A binder for this site has a mixed surface to satisfy. Greasy side chains such as L45, W46, W49 and L106 share it with polar N44, acidic D43 and basic K116, so covering the hydrophobic groups must not leave the polar ones without partners.

The target is the endolytic peptidoglycan transglycosylase RlpA from Ferrimonas aestuarii, possibly just one domain of it: MFIGRSKVMKLIELSWVWALLLLGCSHQAPIGYSQQGQALAYDNLWQSWETANGEIFNQGSLTAAHKTLPFGTLVKVTNLDSGTSVIVRINDRGPFDGGQVIMMSLKAYGEIASAKNGETPVRIEVVR

The starting binder is an antibody Fv: VH: EVQLVESGGGLVQPGGSLRLSCAASGFTIKDYIIHWVRQAPGKGLEWVAYILPSYSKTDYADSVKGRFTISADTSKNTAYLQMNSLRAEDTAVYYCARSEYSYFPIGSSKLDYWGQGTLVTVSS VL: DIQMTQSPSSLSASVGDRVTITCRASQDIFYFVAWYQQKPGKAPKLLIYSADDLESGVPSRFSGSGSGTDFTLTISSLQPEDFATYYCQQSFSKPLTFGQGTKVEIK

Structure prediction before any mutation:
Amino acid sequence: MFIGRSKVMKLIELSWVWALLLLGCSHQAPIGYSQQGQALAYDNLWQSWETANGEIFNQGSLTAAHKTLPFGTLVKVTNLDSGTSVIVRINDRGPFDGGQVIMMSLKAYGEIASAKNGETPVRIEVVR
Amino acid sequence: EVQLVESGGGLVQPGGSLRLSCAASGFTIKDYIIHWVRQAPGKGLEWVAYILPSYSKTDYADSVKGRFTISADTSKNTAYLQMNSLRAEDTAVYYCARSEYSYFPIGSSKLDYWGQGTLVTVSS
Amino acid sequence: DIQMTQSPSSLSASVGDRVTITCRASQDIFYFVAWYQQKPGKAPKLLIYSADDLESGVPSRFSGSGSGTDFTLTISSLQPEDFATYYCQQSFSKPLTFGQGTKVEIK
């Protein structure tokens, strides 16, 4: 029972990876890819530490972490409550401490919400 | 009740070593950042080091890098500061303090509980 | 390193006075400032965090303001127990740094 579910889920995941490779003359997520969930800002603990793509994290840059989107992807993040948005570049993978979909620099997060208020519901959309 | 209790201070000669302990109660240090902050007699506060046990992450002031090591034993709910190659300028009261952390920026921006301090005197 | 410059280094005031202490950061630190009170022989006590948020249990006569590089701690009506040394602290970037302190003395 567990073996059957595990194997099916692994095959589904591999199919999605192969589909991305089939798009992948450019190694890019499809323009228009969309995801909803919670966004948060980086804790300031992370300022000046190396991101997953090897850059130095800076709260003043328009950058973000995402679990799977390719580094360099430009993502429009829209606050679902206010309708305000900001474009960020993916340069990191986390860490995430929950089911959030994106973690943003304070500069970027501040364009759409106050970080003092915790997480914000957003839609993220690949735009380049 | 949240408490932090430092111990292990004393008189030591230059070049010597000491190990400070920060025993925590009322919270689990694994879920927090533990800092060491020192204050030389009659002087201001100087941050020394922190440890984030959940990510095995530490950092140090430049003045102590290579000489001091911060660590934590989560089973004893205690943090430590191993101080080697001590110098006269390391003479201070050493406080441990905690901060929250999360993916919310507010937590890590405050040292909300402090211990009473332990005096380290480095003198020939 | 981010330098935090407090002003003044000391002041004399009477009970009931409004006291203002300023802190300037050497670079933009957003709102990542905390303020501490320290009495002789005691550990520092947190008053204000994130520039303007009052810590639980701290009297409402304490308030903070500012963002970017310029920050202020205000005591609206000084009480006898408020004579102490006050420190600002940035937590925006390592190493964490404190201002040099402001000693508030009875006039």

Binder residues carry H: for the heavy chain or L: for the light chain, and target residues have no prefix. Numbering is sequential along each chain and follows no antibody scheme. Every structure and outcome here is a computer prediction, with no laboratory measurement behind it. Each mutant is built from and compared with the working design, the best so far.

What do H:F104T and H:P105D do to CDR-H3, where the phenylalanine rests against G118 and E119 and the proline against A41 and A115?

Result: Predicted binding is weaker, and both mutations are dropped. The model cannot place the mutant reliably. A carboxylate may sit poorly between alanines, or the loop may miss proline's rigidity, but the two changes cannot be separated.

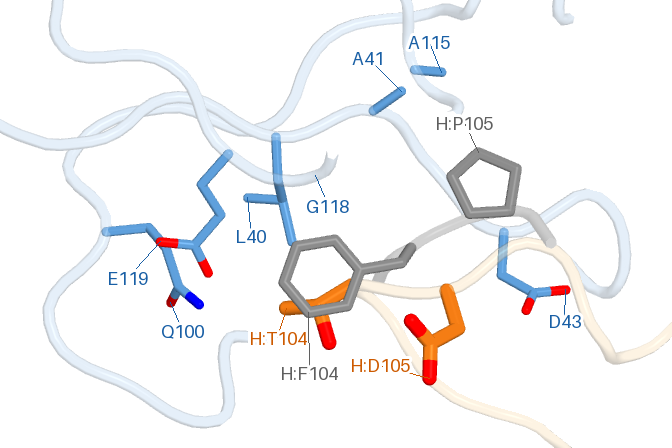
H:F104T and H:P105D near target A41, A115, G118 and E119, with old side chains in gray, new ones in orange and target residues in blue. In every panel, a dashed line is a polar contact in that particular model; some don't hold up in repeat predictions, and the text doesn't count them.

One position along, H:I106 touches K116. How does H:I106P fare?

Result: Predicted binding is stronger, and this becomes the working design. The proline lies against A41, Y42, D43 and A115, while H:P105 gives up A115. Consecutive prolines probably stiffen CDR-H3 in a shape that suits this stretch of the target.

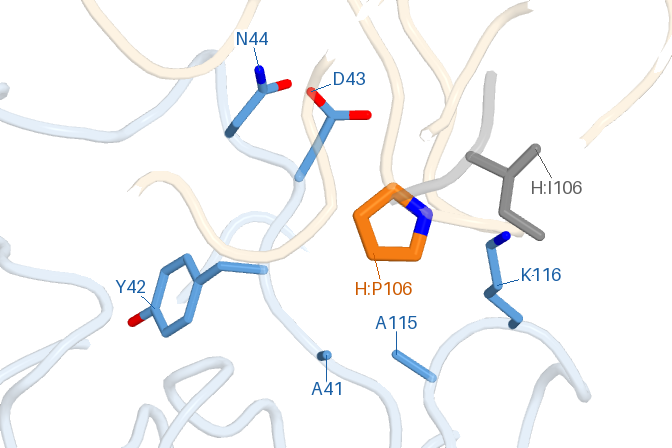
H:I106P with target A41, Y42, D43, A115 and K116.

In CDR-L1, L:F30 covers Q59 and L106, and in CDR-L2, L:D53 forms a salt bridge with K116. What follows from L:F30V with L:D53H?

Result: The pair weakens predicted binding and is set aside. No dependable pose emerges. Valine has less reach than phenylalanine and histidine lacks aspartate's negative charge, so either could be responsible.

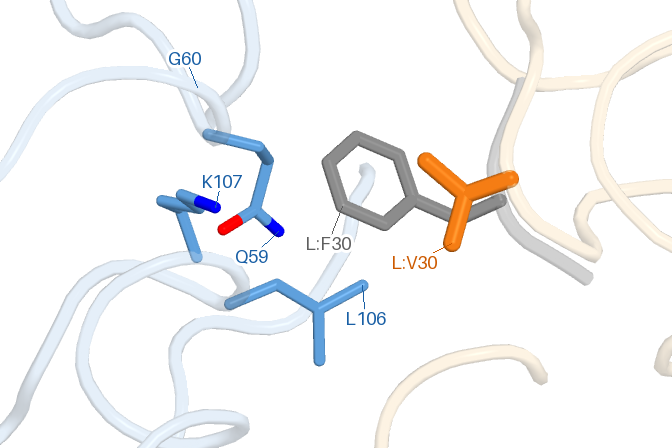
L:F30V, laid onto the earlier design's pose, with target Q59, G60, L106 and K107.

H:Y103 hydrogen-bonds to the backbone of P95 and touches P95, D97 and M103. H:F104 meets L40, G118 and E119, and H:P105 now meets K116. What happens with H:Y103R, H:F104Y and H:P105F together?

Result: Binding is predicted to be weaker, so the working design stands. The pose is too uncertain to interpret. This mutant, like the first, removes H:P105, which hints that the proline matters without isolating it.

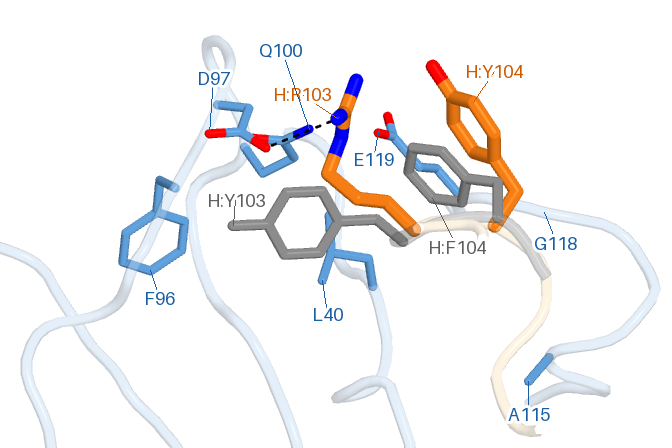
H:Y103R and H:F104Y near target L40, F96, D97, G118 and E119.

In CDR-H2, H:Y55 leans on W46. What is the effect of H:Y55G?

Result: Predicted binding strengthens, and the glycine is carried forward. It makes no lasting contact itself, but CDR-H3 shifts: H:Y103 gains a backbone-to-backbone hydrogen bond with D43, and H:P105 also reaches D43. H:F104 lets go of E119, and H:P106 of A115. Removing the ring may let the binder settle closer to D43.

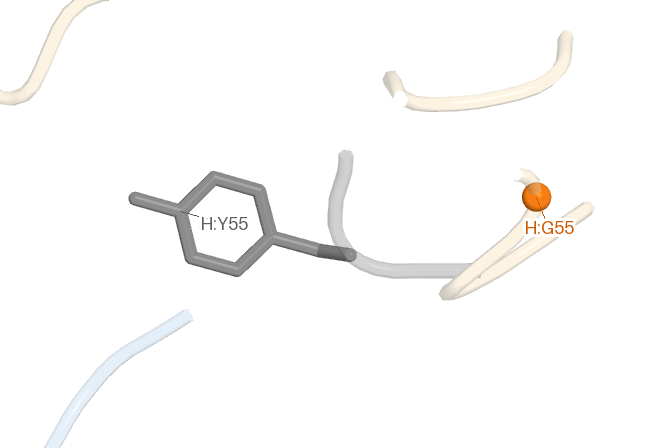
H:Y55G, with the old binder laid onto the new pose and no target residue near enough to draw.

H:K57 in CDR-H2 lies against W49, and L:F92 in CDR-L3 against Q47 and Q59. How do H:K57R and L:F92Y compare?

Result: The mutant shows stronger predicted binding, and both mutations stay. The partners are unchanged, so the contacts do not explain the gain. Arginine's flat guanidinium may stack better on tryptophan, or tyrosine's hydroxyl may suit the nearby amides.

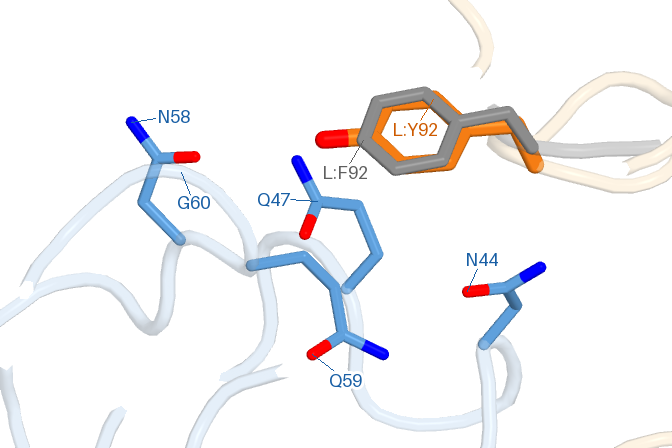
L:F92Y with target N44, Q47, N58, Q59 and G60.

L:F32 in CDR-L1 contacts N44 and L106, while L:Y92 contacts Q47 and Q59. What if a hydroxyl moves from one ring to the other, through L:F32Y and L:Y92F?

Result: Predicted binding is far weaker, with no trustworthy pose, and neither mutation is kept. Phenylalanine at L:92 served in earlier working designs, so suspicion falls on L:Y32, whose hydroxyl may crowd N44 or L106.

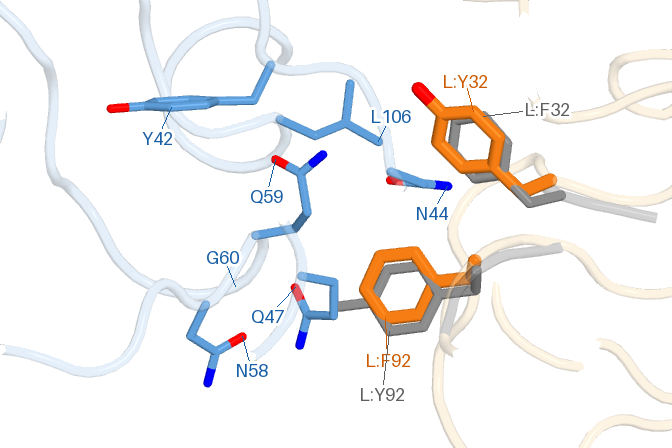
L:F32Y and L:Y92F near target N44, Q47, Q59 and L106.

In CDR-H3, H:S99 has no regular target partner, while H:S108 hydrogen-bonds to D43 through both backbone and side chain, and to the backbone of L45. What comes of H:S99G with H:S108R?

Result: This mutant is rejected, its predicted binding being much weaker. The model finds no convincing placement. Arginine may be too long for serine's niche, and glycine may loosen the base of the loop.

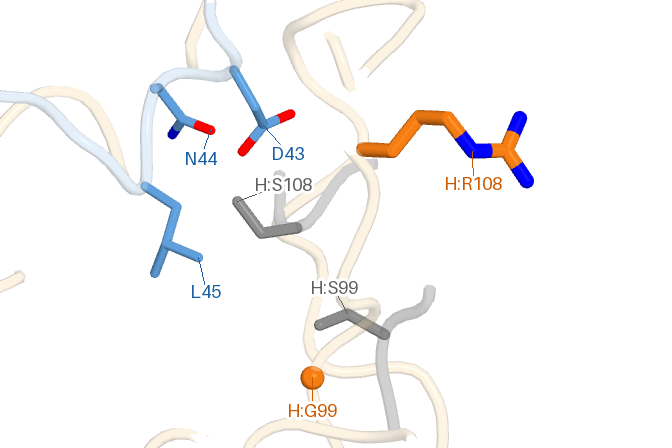
H:S99G and H:S108R, shown with target D43, N44 and L45.

Back in CDR-L1, L:Y31 touches K116, and L:F32 still lies on N44 and L106. What do L:Y31F and L:F32T bring?

Result: Stronger predicted binding makes this the working design. L:T32 touches N44 and hydrogen-bonds to it, while L:F31 spreads over L106, A115 and K116. The two appear to divide the work, with a small polar residue serving the amide and the neighboring ring taking over the leucine.

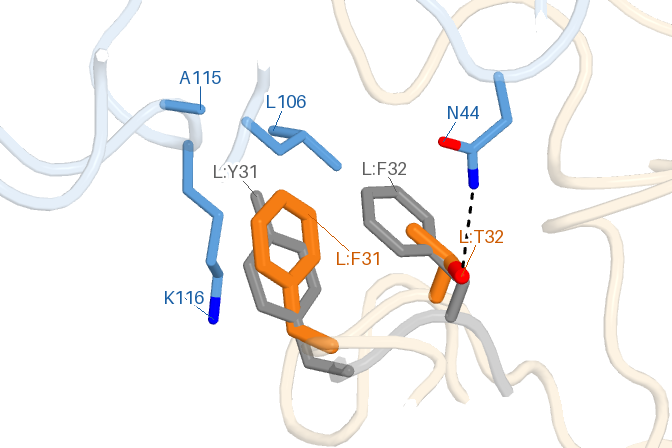
L:Y31F and L:F32T with target N44, L106, A115 and K116.

Neither H:G55 nor H:S99 keeps a contact with the target. How does H:G55Y with H:S99Q turn out?

Result: Predicted binding weakens, and both mutations are discarded. The tyrosine regains W46, the glutamine finds no partner, and H:P106 picks up A41 and A115. However, H:Y103 loses its backbone bond with D43, and H:P105 leaves A41 and D43. This largely reverses the shift seen with H:Y55G and points to the tyrosine, although the glutamine may contribute.

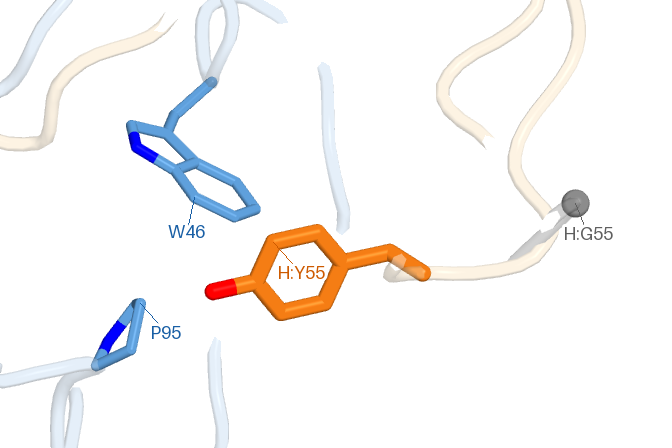
H:G55Y with target W46 and P95, the old binder laid onto the new pose.

H:G107 in CDR-H3 hydrogen-bonds to D43 through its backbone, and L:P95 in CDR-L3 has no consistent target contact. What happens with H:G107R and L:P95R?

Result: Binding is predicted to be far weaker, so the working design is unchanged. Neither arginine holds on to the target, and the bond from H:107 to D43 disappears, though L:K94 gains contact with L45. Glycine and proline both shape backbones, so either loop may be distorted.

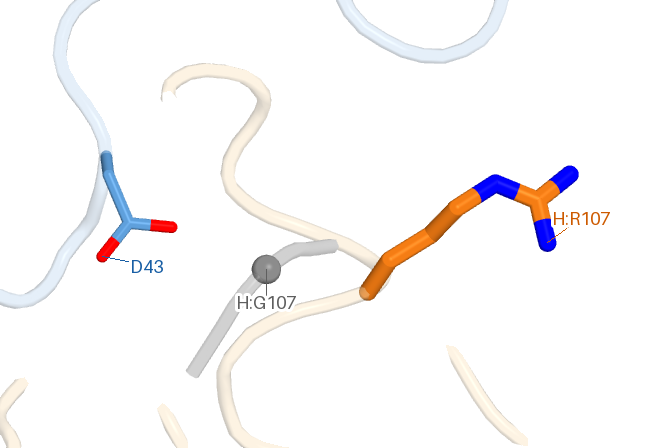
H:G107R with target D43.

What does H:S108R do alone, replacing the serine that hydrogen-bonds to D43 and the L45 backbone?

Result: It gives weaker predicted binding and is not retained. The arginine only grazes D43, and serine's hydrogen bonds are gone. H:P105 leaves A41 and D43, while H:P106 moves onto D43, L106 and A115. Opposite charges apparently help little when the side chain does not fit the geometry.

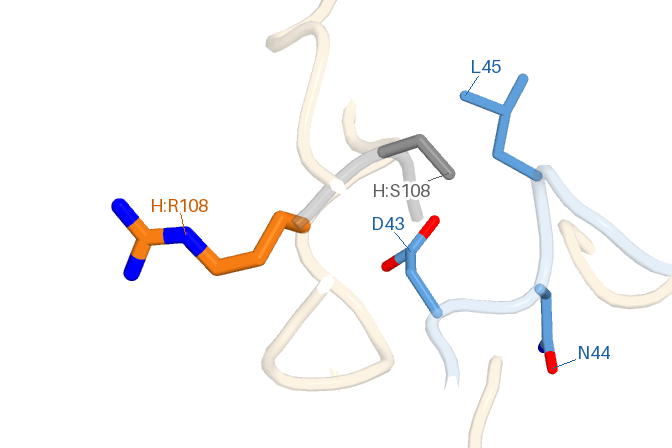
H:S108R with target D43, N44 and L45.

H:Y103 now touches W46 and P95 and shares a backbone hydrogen bond with D43, while L:Y92 lies along Q47 and Q59. What is the outcome of H:Y103L with L:Y92M?

Result: Predicted binding is about the same, and the tyrosines stay. The leucine touches D97 and the methionine keeps Q59. The thinner contacts do not explain the tie, but neither ring seems indispensable.

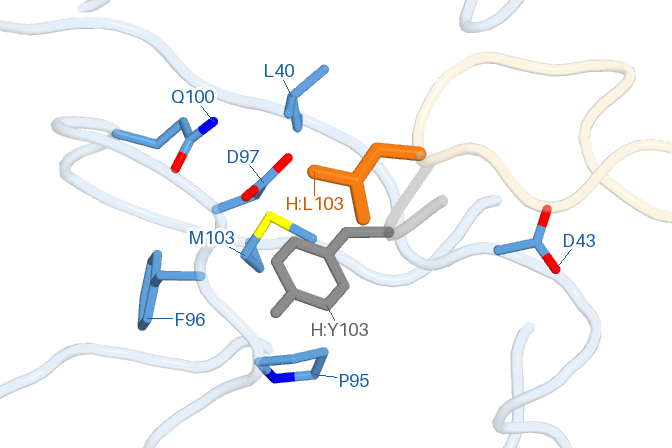
H:Y103L with target D43, P95, F96, D97 and M103.

H:G107 and H:S108 both hydrogen-bond to D43, and the serine also to the L45 backbone. What do H:G107R and H:S108R do in combination?

Result: Far weaker predicted binding rules the pair out. H:R107 bonds to the backbone of K116 instead, H:R108 has no stable partner, and H:P105 loses A41 and D43. The drop exceeds that for H:S108R alone, suggesting that replacing the glycine adds its own cost.

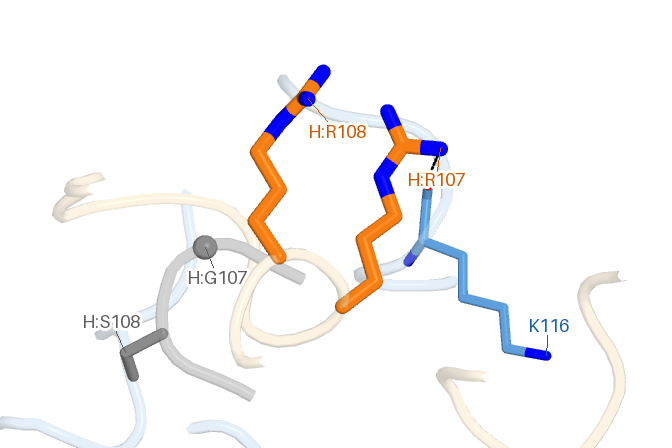
H:G107R and H:S108R with target K116, the old binder laid onto the new pose.

H:F104 now rests only on L40. How does H:F104S fare?

Result: Predicted binding is essentially unchanged, and the phenylalanine remains. Serine still touches L40, so the ring probably adds little in this pose.

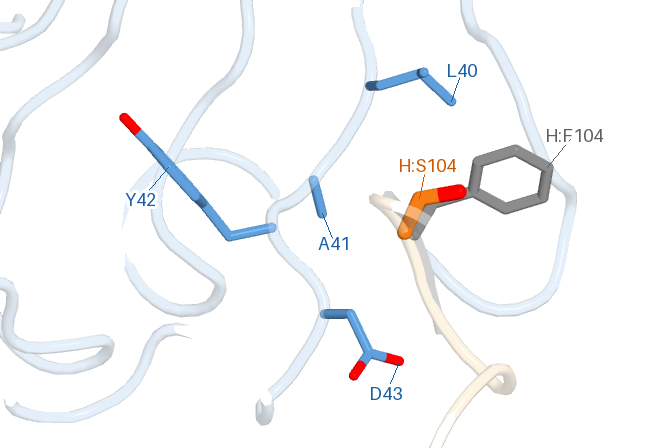
H:F104S with target L40, A41, Y42 and D43.

H:S108 bonds to D43 and the L45 backbone, L:D53 pairs with K116, and L:K94 in CDR-L3 brushes L45, Q47 and W49. What follows from H:S108I, L:D53Q and L:K94L?

Result: Predicted binding is stronger, and all three are adopted. H:I108 keeps the backbone bond to D43 and nestles against N44 and L45. L:Q53 only skims K116, L:L94 has no persistent contact, and L:F30 gains G60. Isoleucine plausibly adds nonpolar contact while preserving the backbone bond that arginine loses, but no mutation here can take sole credit.

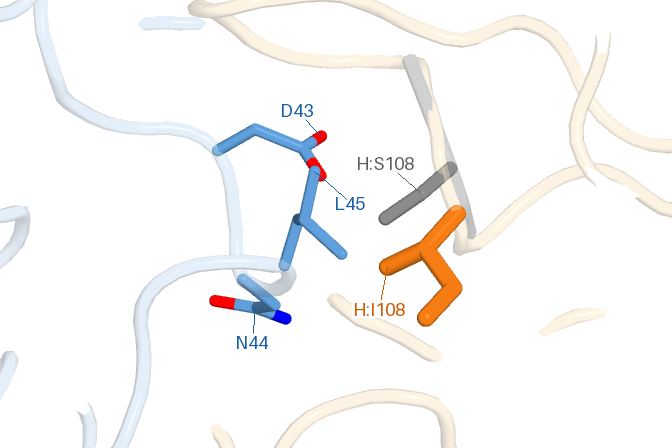
H:S108I with target D43, N44 and L45.

This mutant is the best overall, with a confidently modelled interface and far stronger predicted binding than the start. It carries H:Y55G, H:K57R, H:I106P, H:S108I, L:Y31F, L:F32T, L:D53Q, L:F92Y and L:K94L.

Its sequences are: VH: EVQLVESGGGLVQPGGSLRLSCAASGFTIKDYIIHWVRQAPGKGLEWVAYILPSGSRTDYADSVKGRFTISADTSKNTAYLQMNSLRAEDTAVYYCARSEYSYFPPGISKLDYWGQGTLVTVSS VL: DIQMTQSPSSLSASVGDRVTITCRASQDIFFTVAWYQQKPGKAPKLLIYSADQLESGVPSRFSGSGSGTDFTLTISSLQPEDFATYYCQQSYSLPLTFGQGTKVEIK

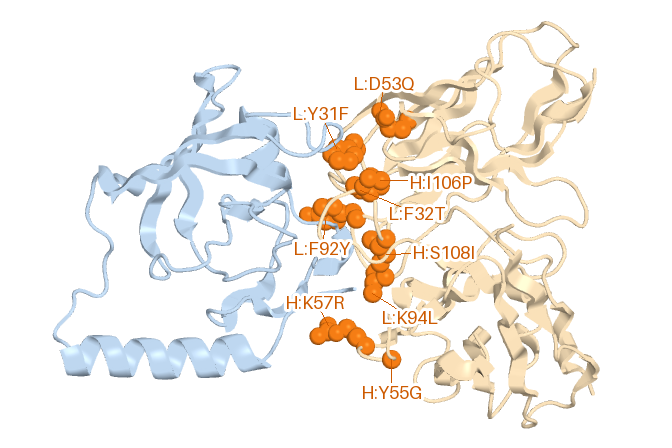
The whole final complex, with the target pale blue, the binder pale orange and side chains that differ from the start as orange spheres.

The predictions favor a binder that meets D43 with backbone hydrogen bonds from H:103, H:107 and H:108, supported by prolines at H:105 and H:106 and glycine at H:107. Neighboring N44 suits polar partners, here threonine at L:32 and the backbone of L:S91. L45 takes a nonpolar surround from H:I33, H:Y50, H:L52, H:Y101 and H:I108.

Around that core, the favored design places arginine at H:57 against W49, phenylalanines at L:30 and L:31 over L106, and tyrosine at L:92 beside Q47, N58 and Q59. K116 keeps an acidic partner in L:D52, while the charge at L:53 appears dispensable. H:103 and H:104 tolerate smaller side chains.

The predictions argue against arginine at H:107 or H:108, despite the nearby acid, and against tyrosine at H:55, whose contact with W46 seems to come at the expense of D43. On less direct evidence, they also discourage tyrosine at L:32 and the loss of proline at H:105.